The target is an HTH hxlR-type domain-containing protein from candidate division MSBL1.

Target sequence: MNEDKVVSAMDNLLCRKWTLRLLMNLQANSPRRFNEISNDLSGISSKTLSKRLKTLKAKSIIKRKSYSEIPPRVEYSLTEKGEKLIKSFDDVMKWAENWM

Starting antibody Fv, with its heavy (H:) and light (L:) chains each numbered sequentially: VH: EVQLQQSGPELVQPGASVKISCKTSGYPFLMLLIHWVKQSHGKSLEWIGGILAIFGLSSYKQSFKDKATLTVDKSSSTAYMELNSLTSEDSAVYYCATNDMDYWGQGTLVTVSA VL: DILLTQSPAILSVSPGERVSFSCRASQSVEEQLHWFQQRINGSPRLLIEYADELVSGIPSRFSGSGSGTDFTLTINSVESEDIADYYCQQSEETPRTFGSGTKLEIK

Predicted starting complex, target first:
């Protein structure tokens, strides 16, 4: 296991404010529109949410899909990579509840 | 309220080792990544490394890989940094901080006597 | 390692003035730039995260701007309690690095 890569990924992505909450929201409610995510994550600014979504999309953890409607509809959901990532945290969270 | 309480000041001889503690409260310890930072007198801050409390996995700035060792004690919610083979250049204040560096310990002064 | 250059080393202003602190990165850090305040004998205090996100509990007179390589911390109307050293830090690449700091003095 490359500890430097794991710790860096946690520091730069998953331990970043709002990121884990956003991914859990998409796991539970996917697909979601921007405003729906914003309402679910009480206290997040639109600027911060946009930055988090951009980062997660760039890392292929989420996907953005635009529909040809009037007005246009844009939705976010987890990729297969994102699903596997958040599934791993479910196991960690179950462990923490039982052994803490 | 999240608190990080560090161990007290250390006066040590060259060549010795020191182990600094950082006891956390007010937040689930196993959810923390604890950062360690060095500040020499009158100088800027320097990141030493970080440790994931849940797994004890650590990462270091290259210059500190042979100087510092980060560990955790999950049962006491305490992170530790051991500094070895101390020289006068290691004299500094050392801080621990949380994931986003929004909570910091009070600092631990390490003085290496000449 | 990414070098952060802060300028000037010392800022001397009167109470109520607007002041700006500069931080320049040796390569792009996108928005991964944070600002800290350190009062004499105190621990660093996070003011601004991710270039422009004001941290909860920090007075609104503080603001941040910039992206990429050039960043600014601004205090709209300086108060005496703002006497401190100010540091920028990047988290785009490991290791996290800090600037050399800018000392704010009140005339």
């Amino acid at each position: 296991m490359n500890e430097d890569k794991v710790v860096s990924a946690m520091d730069n992505l998953l331990c970043r404010k709002w990121t884990l909450r956003l991914l859990m929201n998409l796991q539970a409610n996917s697909p979601r529109r921007f405003n729906e995510i914003s309402n679910d994550l009480s206290g997040i600014s639109s600027k911060t949410l946009s930055k988090r979504l951009k980062t997660l999309k760039a890392k292929s953890i989420i996907k953005r899909k635009s529909y040809s409607e009037i007005p246009p509809r844009v939705e976010y959901s987890l990729t297969e990579k994102g699903e596997k990532l958040i599934k791993s945290f479910d196991d960690v969270m179950k462990w923490a509840e039982n052994w803490m | 309220e999240v608190q990080l309480q560090q161990s007290g000041p250390e006066l040590v001889q060259p060549g010795a080792s020191v182990k600094i503690s950082c006891k956390t409260s007010g937040y689930p310890f196993l959810m923390l990544l604890i950062h360690w930072v060095k500040q020499s007198h009158g100088k800027s801050l320097e990141w030493i490394g970080g440790i994931l409390a849940i797994f004890g996995l650590s990462s270091y700035k290259q210059s500190f890989k042979d100087k510092a060792t980060l560990t955790v004690d999950k049962s006491s919610s305490t992170a530790y940094m051991e500094l070895n083979s101390l020289t006068s250049e290691d004299s500094a204040v050392y801080y621990c901080a949380t994931n986003d560096m929004d909570y910091w310990g009070q600092g631990t002064l390490v003085t290496v006597s000449a | 390692d990414i070098l952060l250059t802060q300028s000037p080393a010392i800022l001397s202003v009167s109470p109520g003035e607007r002041v700006s602190f500069s931080c320049r990165a040796s390569q792009s850090v996108e928005e991964q730039l944070h600002w800290f305040q350190q009062r004499i004998n105190g621990s660093p205090r996070l003011l601004i995260e991710y270039a422009d996100e004001l941290v909860s509990g920090i007075p609104s007179r503080f603001s941040g701007s910039g992206s990429g390589t050039d960043f600014t911390l601004t205090i709209n109307s300086v108060e005496s309690e703002d006497i401190a050293d100010y540091y920028c830090q990047q988290s785009e690449e490991t290791p996290r690095t800090f600037g050399s700091g800018t000392k704010l003095e009140i005339k």

None of these binders was made or tested, and all structures and binding effects are predictions.

The first mutant, L:Q32E, left predicted binding about the same. In CDR-L1, glutamine's hydrogen bond to target R16 gave way to salt bridges with R16 and K51 (target residues carry no prefix). However, L:D52 lost its bridge to K51 and L:E53 its bridge to R52, so the gains and losses may have cancelled. The starting design was kept.

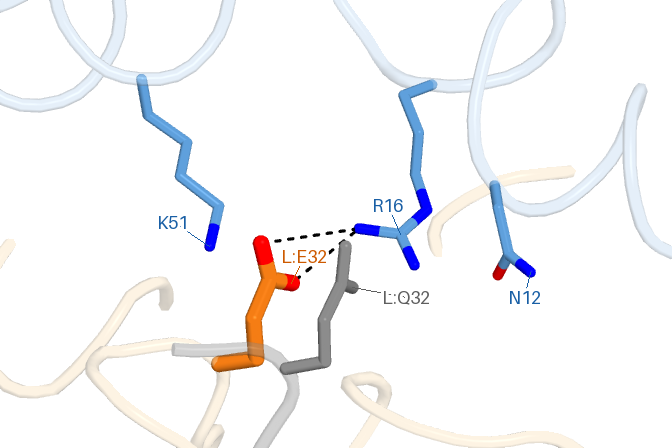
L:Q32E near target N12, R16 and K51, with the old side chain gray, the new one orange and the target's residues blue. Here and below, any dashes link polar atoms that lie close in one sampled model; some don't hold up in repeat predictions, and the text doesn't count them.

H:L30I/H:F55Y/H:L57A/H:S59Y was predicted to diminish binding sharply. H:L30 had rested against W95, H:F55 had grazed V92, H:L57 had covered M1, E3 and V6, and H:S59 had hydrogen-bonded to D4. The mutant could not be placed reliably on the target. Lost packing at H:57 or crowding at H:59 is plausible, but neither was isolated.

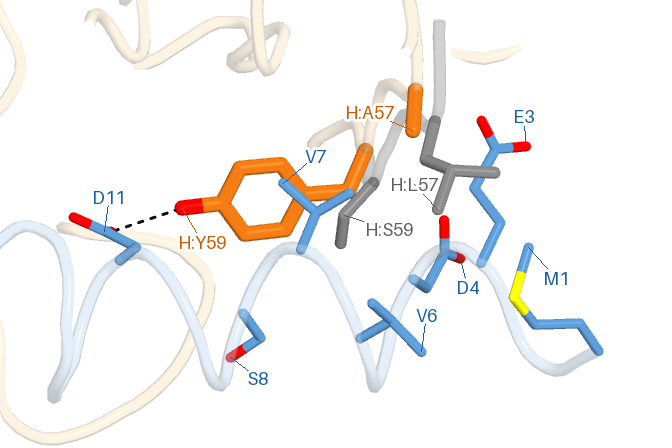
H:S59Y and H:L57A beside target M1, E3, D4, V6 and V7.

With H:S59T/L:E31D, the predicted effect was neutral. Threonine retains serine's hydroxyl, and it kept both the hydrogen bond to D4 and the packing against D4 and V7. At L:31, either acid only brushed K51. The mutations were not carried forward.

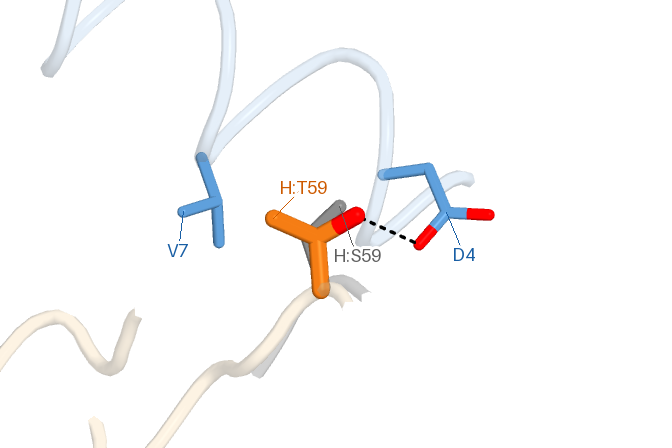
H:S59T next to target D4 and V7.

Predicted binding was much weaker for H:L33I/H:G50Y/L:Y50F/L:T94S. Beforehand, H:L33 had lain against D11 and C15, while L:Y50 and L:T94 had hydrogen-bonded to R16 and S8, respectively. Phenylalanine lacks tyrosine's hydroxyl, and a large ring replacing H:G50 might not fit near V7. With no dependable model of the complex, these explanations remained guesses.

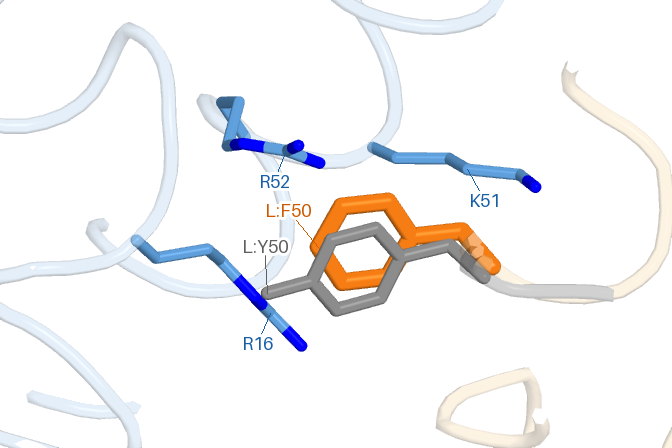
L:Y50F laid onto the earlier design's pose, with target R16, K51 and R52.

H:L57F performed on a par with the starting design in silico and was set aside. The phenylalanine in CDR-H2 met M1, E3 and V6 just as leucine had, suggesting that the target's N-terminal end accepts either large hydrophobic side chain. Elsewhere, L:Y50 lost its hydrogen bond to R16.

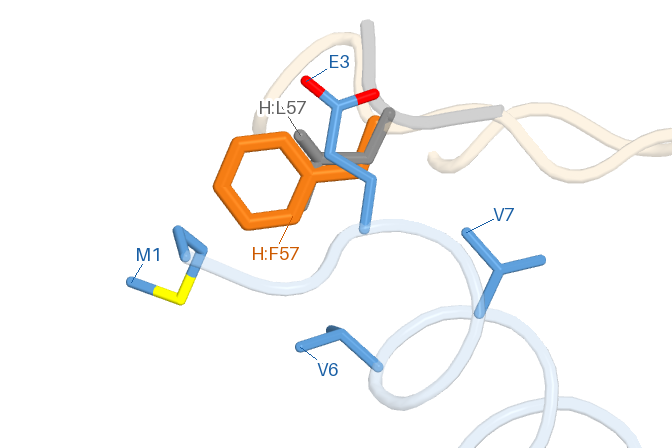
H:L57F alongside target M1, E3, V6 and V7.

H:L57F/H:D100Q/L:Q32E/L:R96K was predicted to boost binding and became the best design so far. In CDR-H3, H:D100 had hardly reached the target, whereas glutamine hydrogen-bonded to the C15 backbone and leaned on K17. L:E32 formed salt bridges with R16, K51 and R52, and the framework residue L:E49 gained one with K17. H:F57 kept the earlier packing, and L:K96 preserved the bridge to D11, though H:K65 lost its bridge to D4. Since H:L57F and L:Q32E had each been neutral alone, the gain probably came from the other mutations or from the combination.

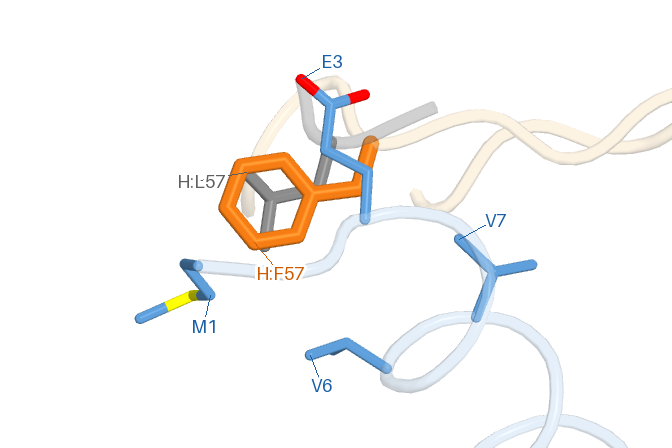
H:L57F in the combined mutant, with target M1, E3, V6 and V7.

Adding L:E92Q made little difference to predicted binding, and it was not retained. The neutral amide in CDR-L3 gave up glutamate's salt bridge to K51 and found no lasting contact, while L:E32 lost its bridge to R52. The L:E92 bridge seemed dispensable, perhaps because L:E32 also paired with K51.

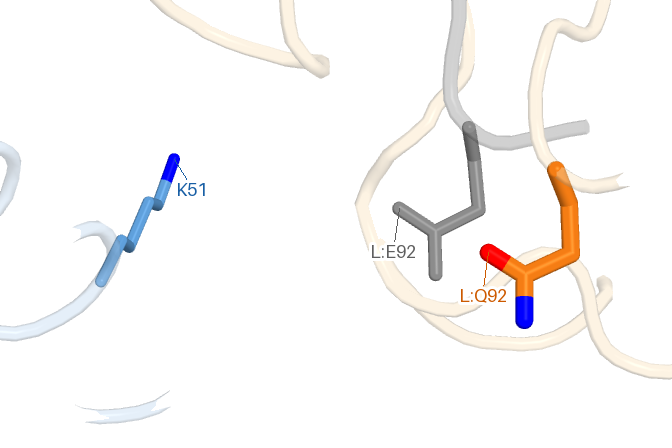
L:E92Q and target K51.

For L:S91A, the predicted effect was negligible, so serine stayed. Its backbone had hydrogen-bonded to R16, while alanine merely skimmed N12. New contacts between H:Q100 and R16 and between L:D52 and K47 may have offset that loss and others at L:Y50 and L:E53.

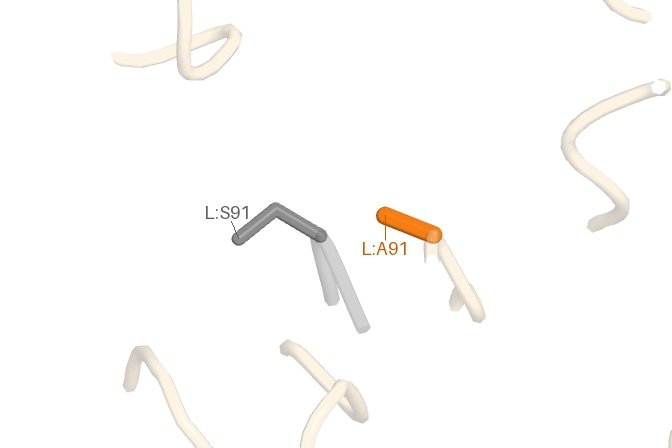
L:S91A, with no target residue close enough to be drawn.

H:L52I/H:F57I/H:S58D/L:Y50K underperformed badly in silico. The original CDR-H2 residues had contacted M1, E3, V6 and M10, and L:Y50 had nestled against K17, W18 and T48. No trustworthy binding mode emerged for the mutant. Charge repulsion may have contributed, since it introduced an acid near E3 and a lysine near K17 and R52.

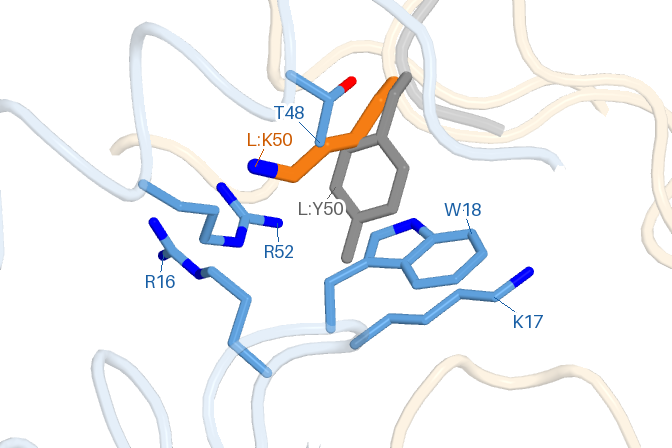
L:Y50K superimposed on the earlier design's pose, among target R16, K17, W18, T48 and R52.

The predicted effect of H:L52P/L:E31N/L:E32I/L:E53P was strongly negative. It removed the carboxylate with which L:E32 had engaged R16, K51 and R52, as well as the L:E53 side chain that had reached W18, S45 and T48. Proline could also have distorted CDR-L2, or CDR-H2 where H:L52 had touched M10. The modelled complex was too uncertain to separate these possibilities.

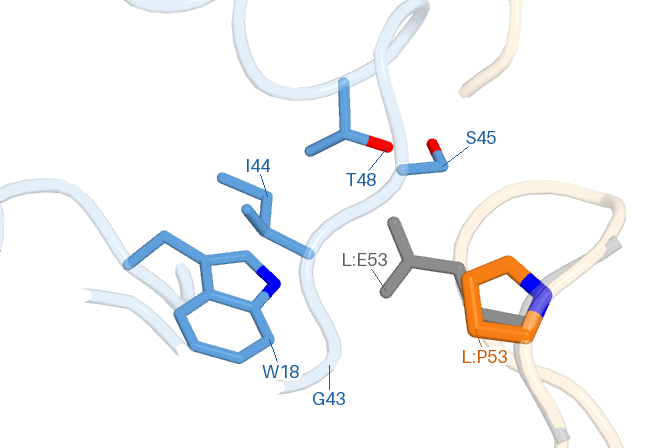
L:E53P placed on the earlier design's pose, near target W18, I44, S45 and T48.

L:Y50P/L:S91D outperformed the best design so far in silico and took its place. L:D91 kept the backbone hydrogen bond to R16 and added a salt bridge to it. Proline retained only the T48 contact from tyrosine's broad footprint, while L:E53 gained a salt bridge to K17 and L:E49 lost one. An extra acid facing this basic patch is an appealing explanation, though neither mutation was tried alone.

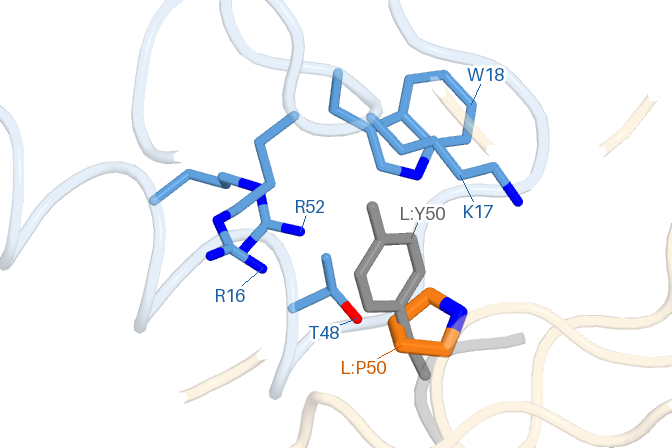
L:Y50P with target R16, K17, W18, T48 and R52.

Predicted binding was stronger with H:M31A/H:I34M/L:E31L/L:E93I, and all four mutations were carried forward. L:L31 lay against both K47 and K51, where glutamate had contacted only K47. Lysine has a long hydrocarbon stem, which can make leucine a suitable neighbour. The smaller H:A31 kept M93 but let go of F89, and neither H:34 nor L:93 had a persistent target contact before or after. The contacts did not reveal which mutation mattered.

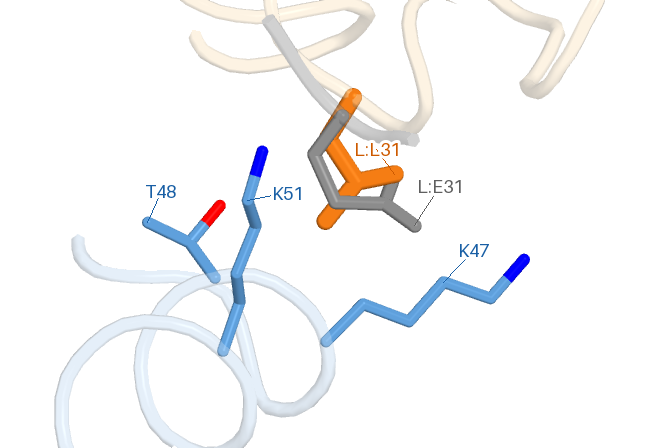
L:E31L beside target K47, T48 and K51.

H:S58D was predicted to diminish binding and was dropped. Serine had hydrogen-bonded to E3 through its backbone, whereas aspartate put a negative charge close to that glutamate. Repulsion is the likely cause, as this end of the target, with E3 and D4, is acidic.

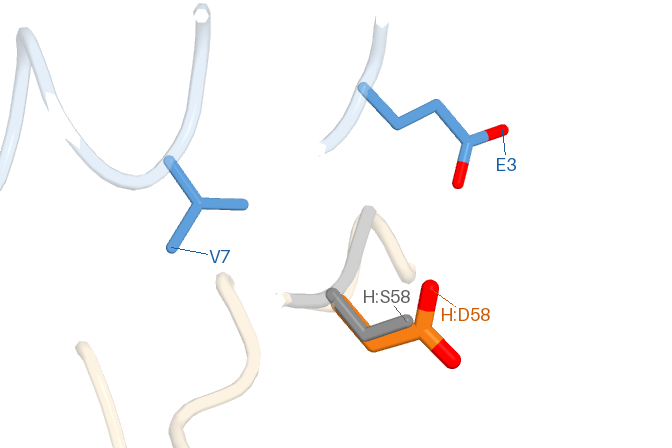
H:S58D near target E3 and V7.

H:A53P had a positive predicted effect, making it the best design so far. Neither alanine nor proline at this CDR-H2 position held a contact with the target, so the benefit appeared indirect. H:L32 now touched C15, and H:N99 gained a hydrogen bond to the C15 backbone. Proline restricts backbone motion and may have settled the neighbouring loops into a better fit.

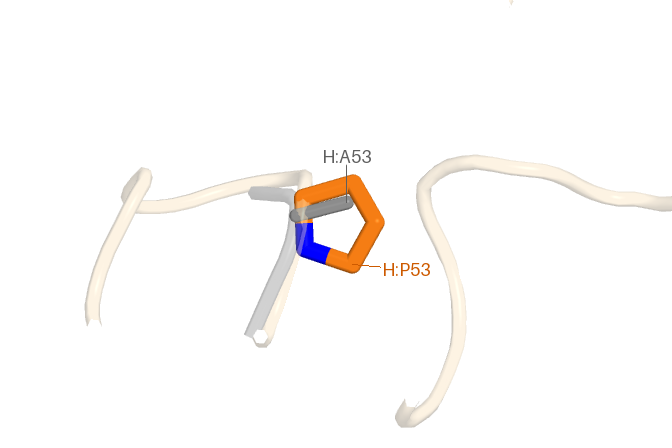
H:A53P, with no target residue near enough to show.

With H:F57V/H:N99R/H:Q100D/L:E92Q, predicted binding was far weaker. H:N99 and H:Q100 had both hydrogen-bonded to the C15 backbone, a job well suited to amides, and valine offers less surface than phenylalanine for covering M1, E3 and V6. L:E92Q had been neutral in an earlier design, which cast suspicion on the heavy-chain mutations, but there was no reliable structure to confirm it.

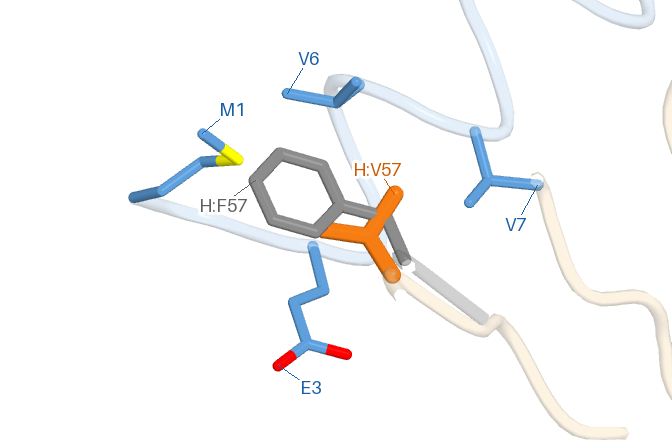
H:F57V by target M1, E3, V6 and V7.

The single mutation L:E53M was predicted to diminish binding greatly. Glutamate had formed a salt bridge with K17 and hydrogen bonds with W18, S45 and T48. Methionine still fitted against W18, I44, S45 and T48 but made none of those polar interactions, and L:E49 lost its backbone hydrogen bond to K17. Filling the space was evidently not enough, and the site appeared to depend on the carboxylate.

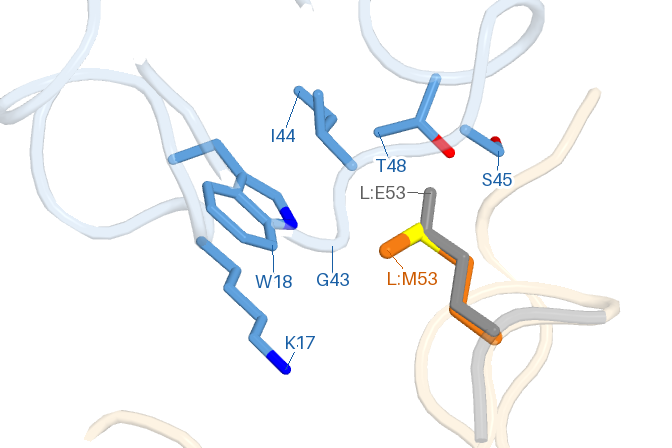
L:E53M among target K17, W18, I44, S45 and T48.

H:A31M/H:Q100D/L:E30L/L:P50Y underperformed by a wide margin in silico. The binder shifted on the target, with L:L30 meeting A58 and K59 in place of glutamate's salt bridge to K51, and L:Y50 reaching K51 and R52. H:D100 lacked glutamine's hydrogen bond to C15, H:M31 only grazed that cysteine, and H:L32 and H:L33 lost their packing against it. Three of the mutations restored starting residues, but their effects could not be separated from that of L:E30L.

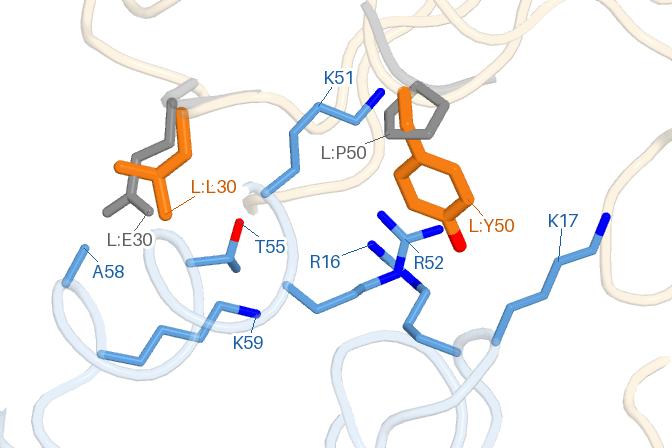
L:P50Y and L:E30L, with the old binder laid onto the new pose, near target K17, K51, R52, A58 and K59.

The predicted effect of H:L33P was negative. Leucine in CDR-H1 had spanned D11 and C15, while the shorter proline reached only C15. H:L32 also lost C15 and H:L52 lost V7. A new contact between H:A31 and F89 apparently did not make up for the thinner packing.

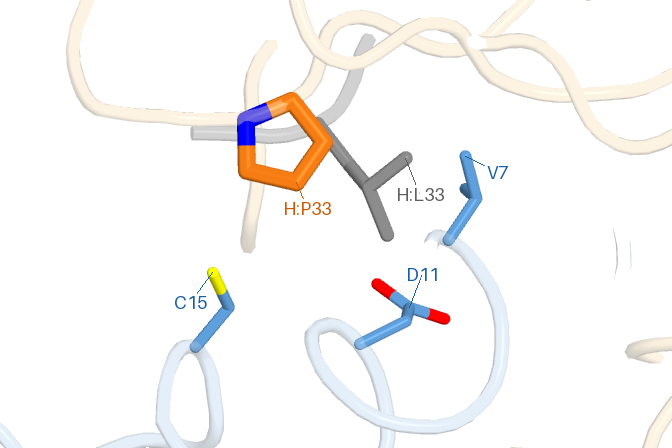
H:L33P next to target V7, D11 and C15.

The best design overall was the one produced by H:A53P, with a confidently modelled interface and much stronger predicted binding than the start. It carried H:M31A/H:I34M/H:A53P/H:L57F/H:D100Q and L:E31L/L:Q32E/L:Y50P/L:S91D/L:E93I/L:R96K.

Final sequence: VH: EVQLQQSGPELVQPGASVKISCKTSGYPFLALLMHWVKQSHGKSLEWIGGILPIFGFSSYKQSFKDKATLTVDKSSSTAYMELNSLTSEDSAVYYCATNQMDYWGQGTLVTVSA VL: DILLTQSPAILSVSPGERVSFSCRASQSVELELHWFQQRINGSPRLLIEPADELVSGIPSRFSGSGSGTDFTLTINSVESEDIADYYCQQDEITPKTFGSGTKLEIK

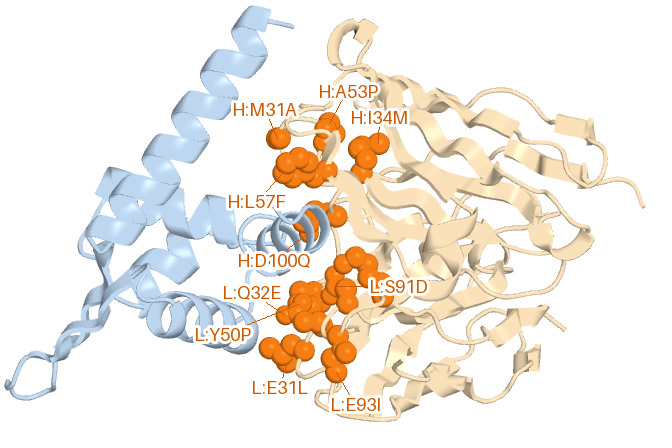
The whole final complex, with the target pale blue, the binder pale orange and the side chains that differ from the start as orange spheres.

Against this target, the predictions favored an acidic light chain facing R16, K17, K51 and R52. The clearest case was glutamate at L:53, which paired with K17 and hydrogen-bonded to W18, S45 and T48. L:E30, L:E32 and L:D91 supplied further salt bridges, with leucine at L:31 lying along K47 and K51. Not every acid counted, since adding one at L:32 or removing one at L:92 changed little alone. Opposite the acidic D11, the designs kept a positive side chain at L:96.

On the heavy chain, the predictions favored hydrophobic packing along the target's helices: leucine at H:33 against D11 and C15, leucine at H:52 against V7 and M10, and leucine or phenylalanine at H:57. H:L30, H:A31 and H:I54 covered the target's C-terminal end. Around these sat a small hydroxyl side chain at H:59 for D4, amides at H:99 and H:100 for the C15 backbone, and proline at H:53, which seemed to help without touching the target.

The single mutations argued against an acid at H:58 beside E3, a nonpolar replacement for L:E53, and proline in place of H:L33. Mutants that replaced several established contact residues at once also often fared much worse in the predictions.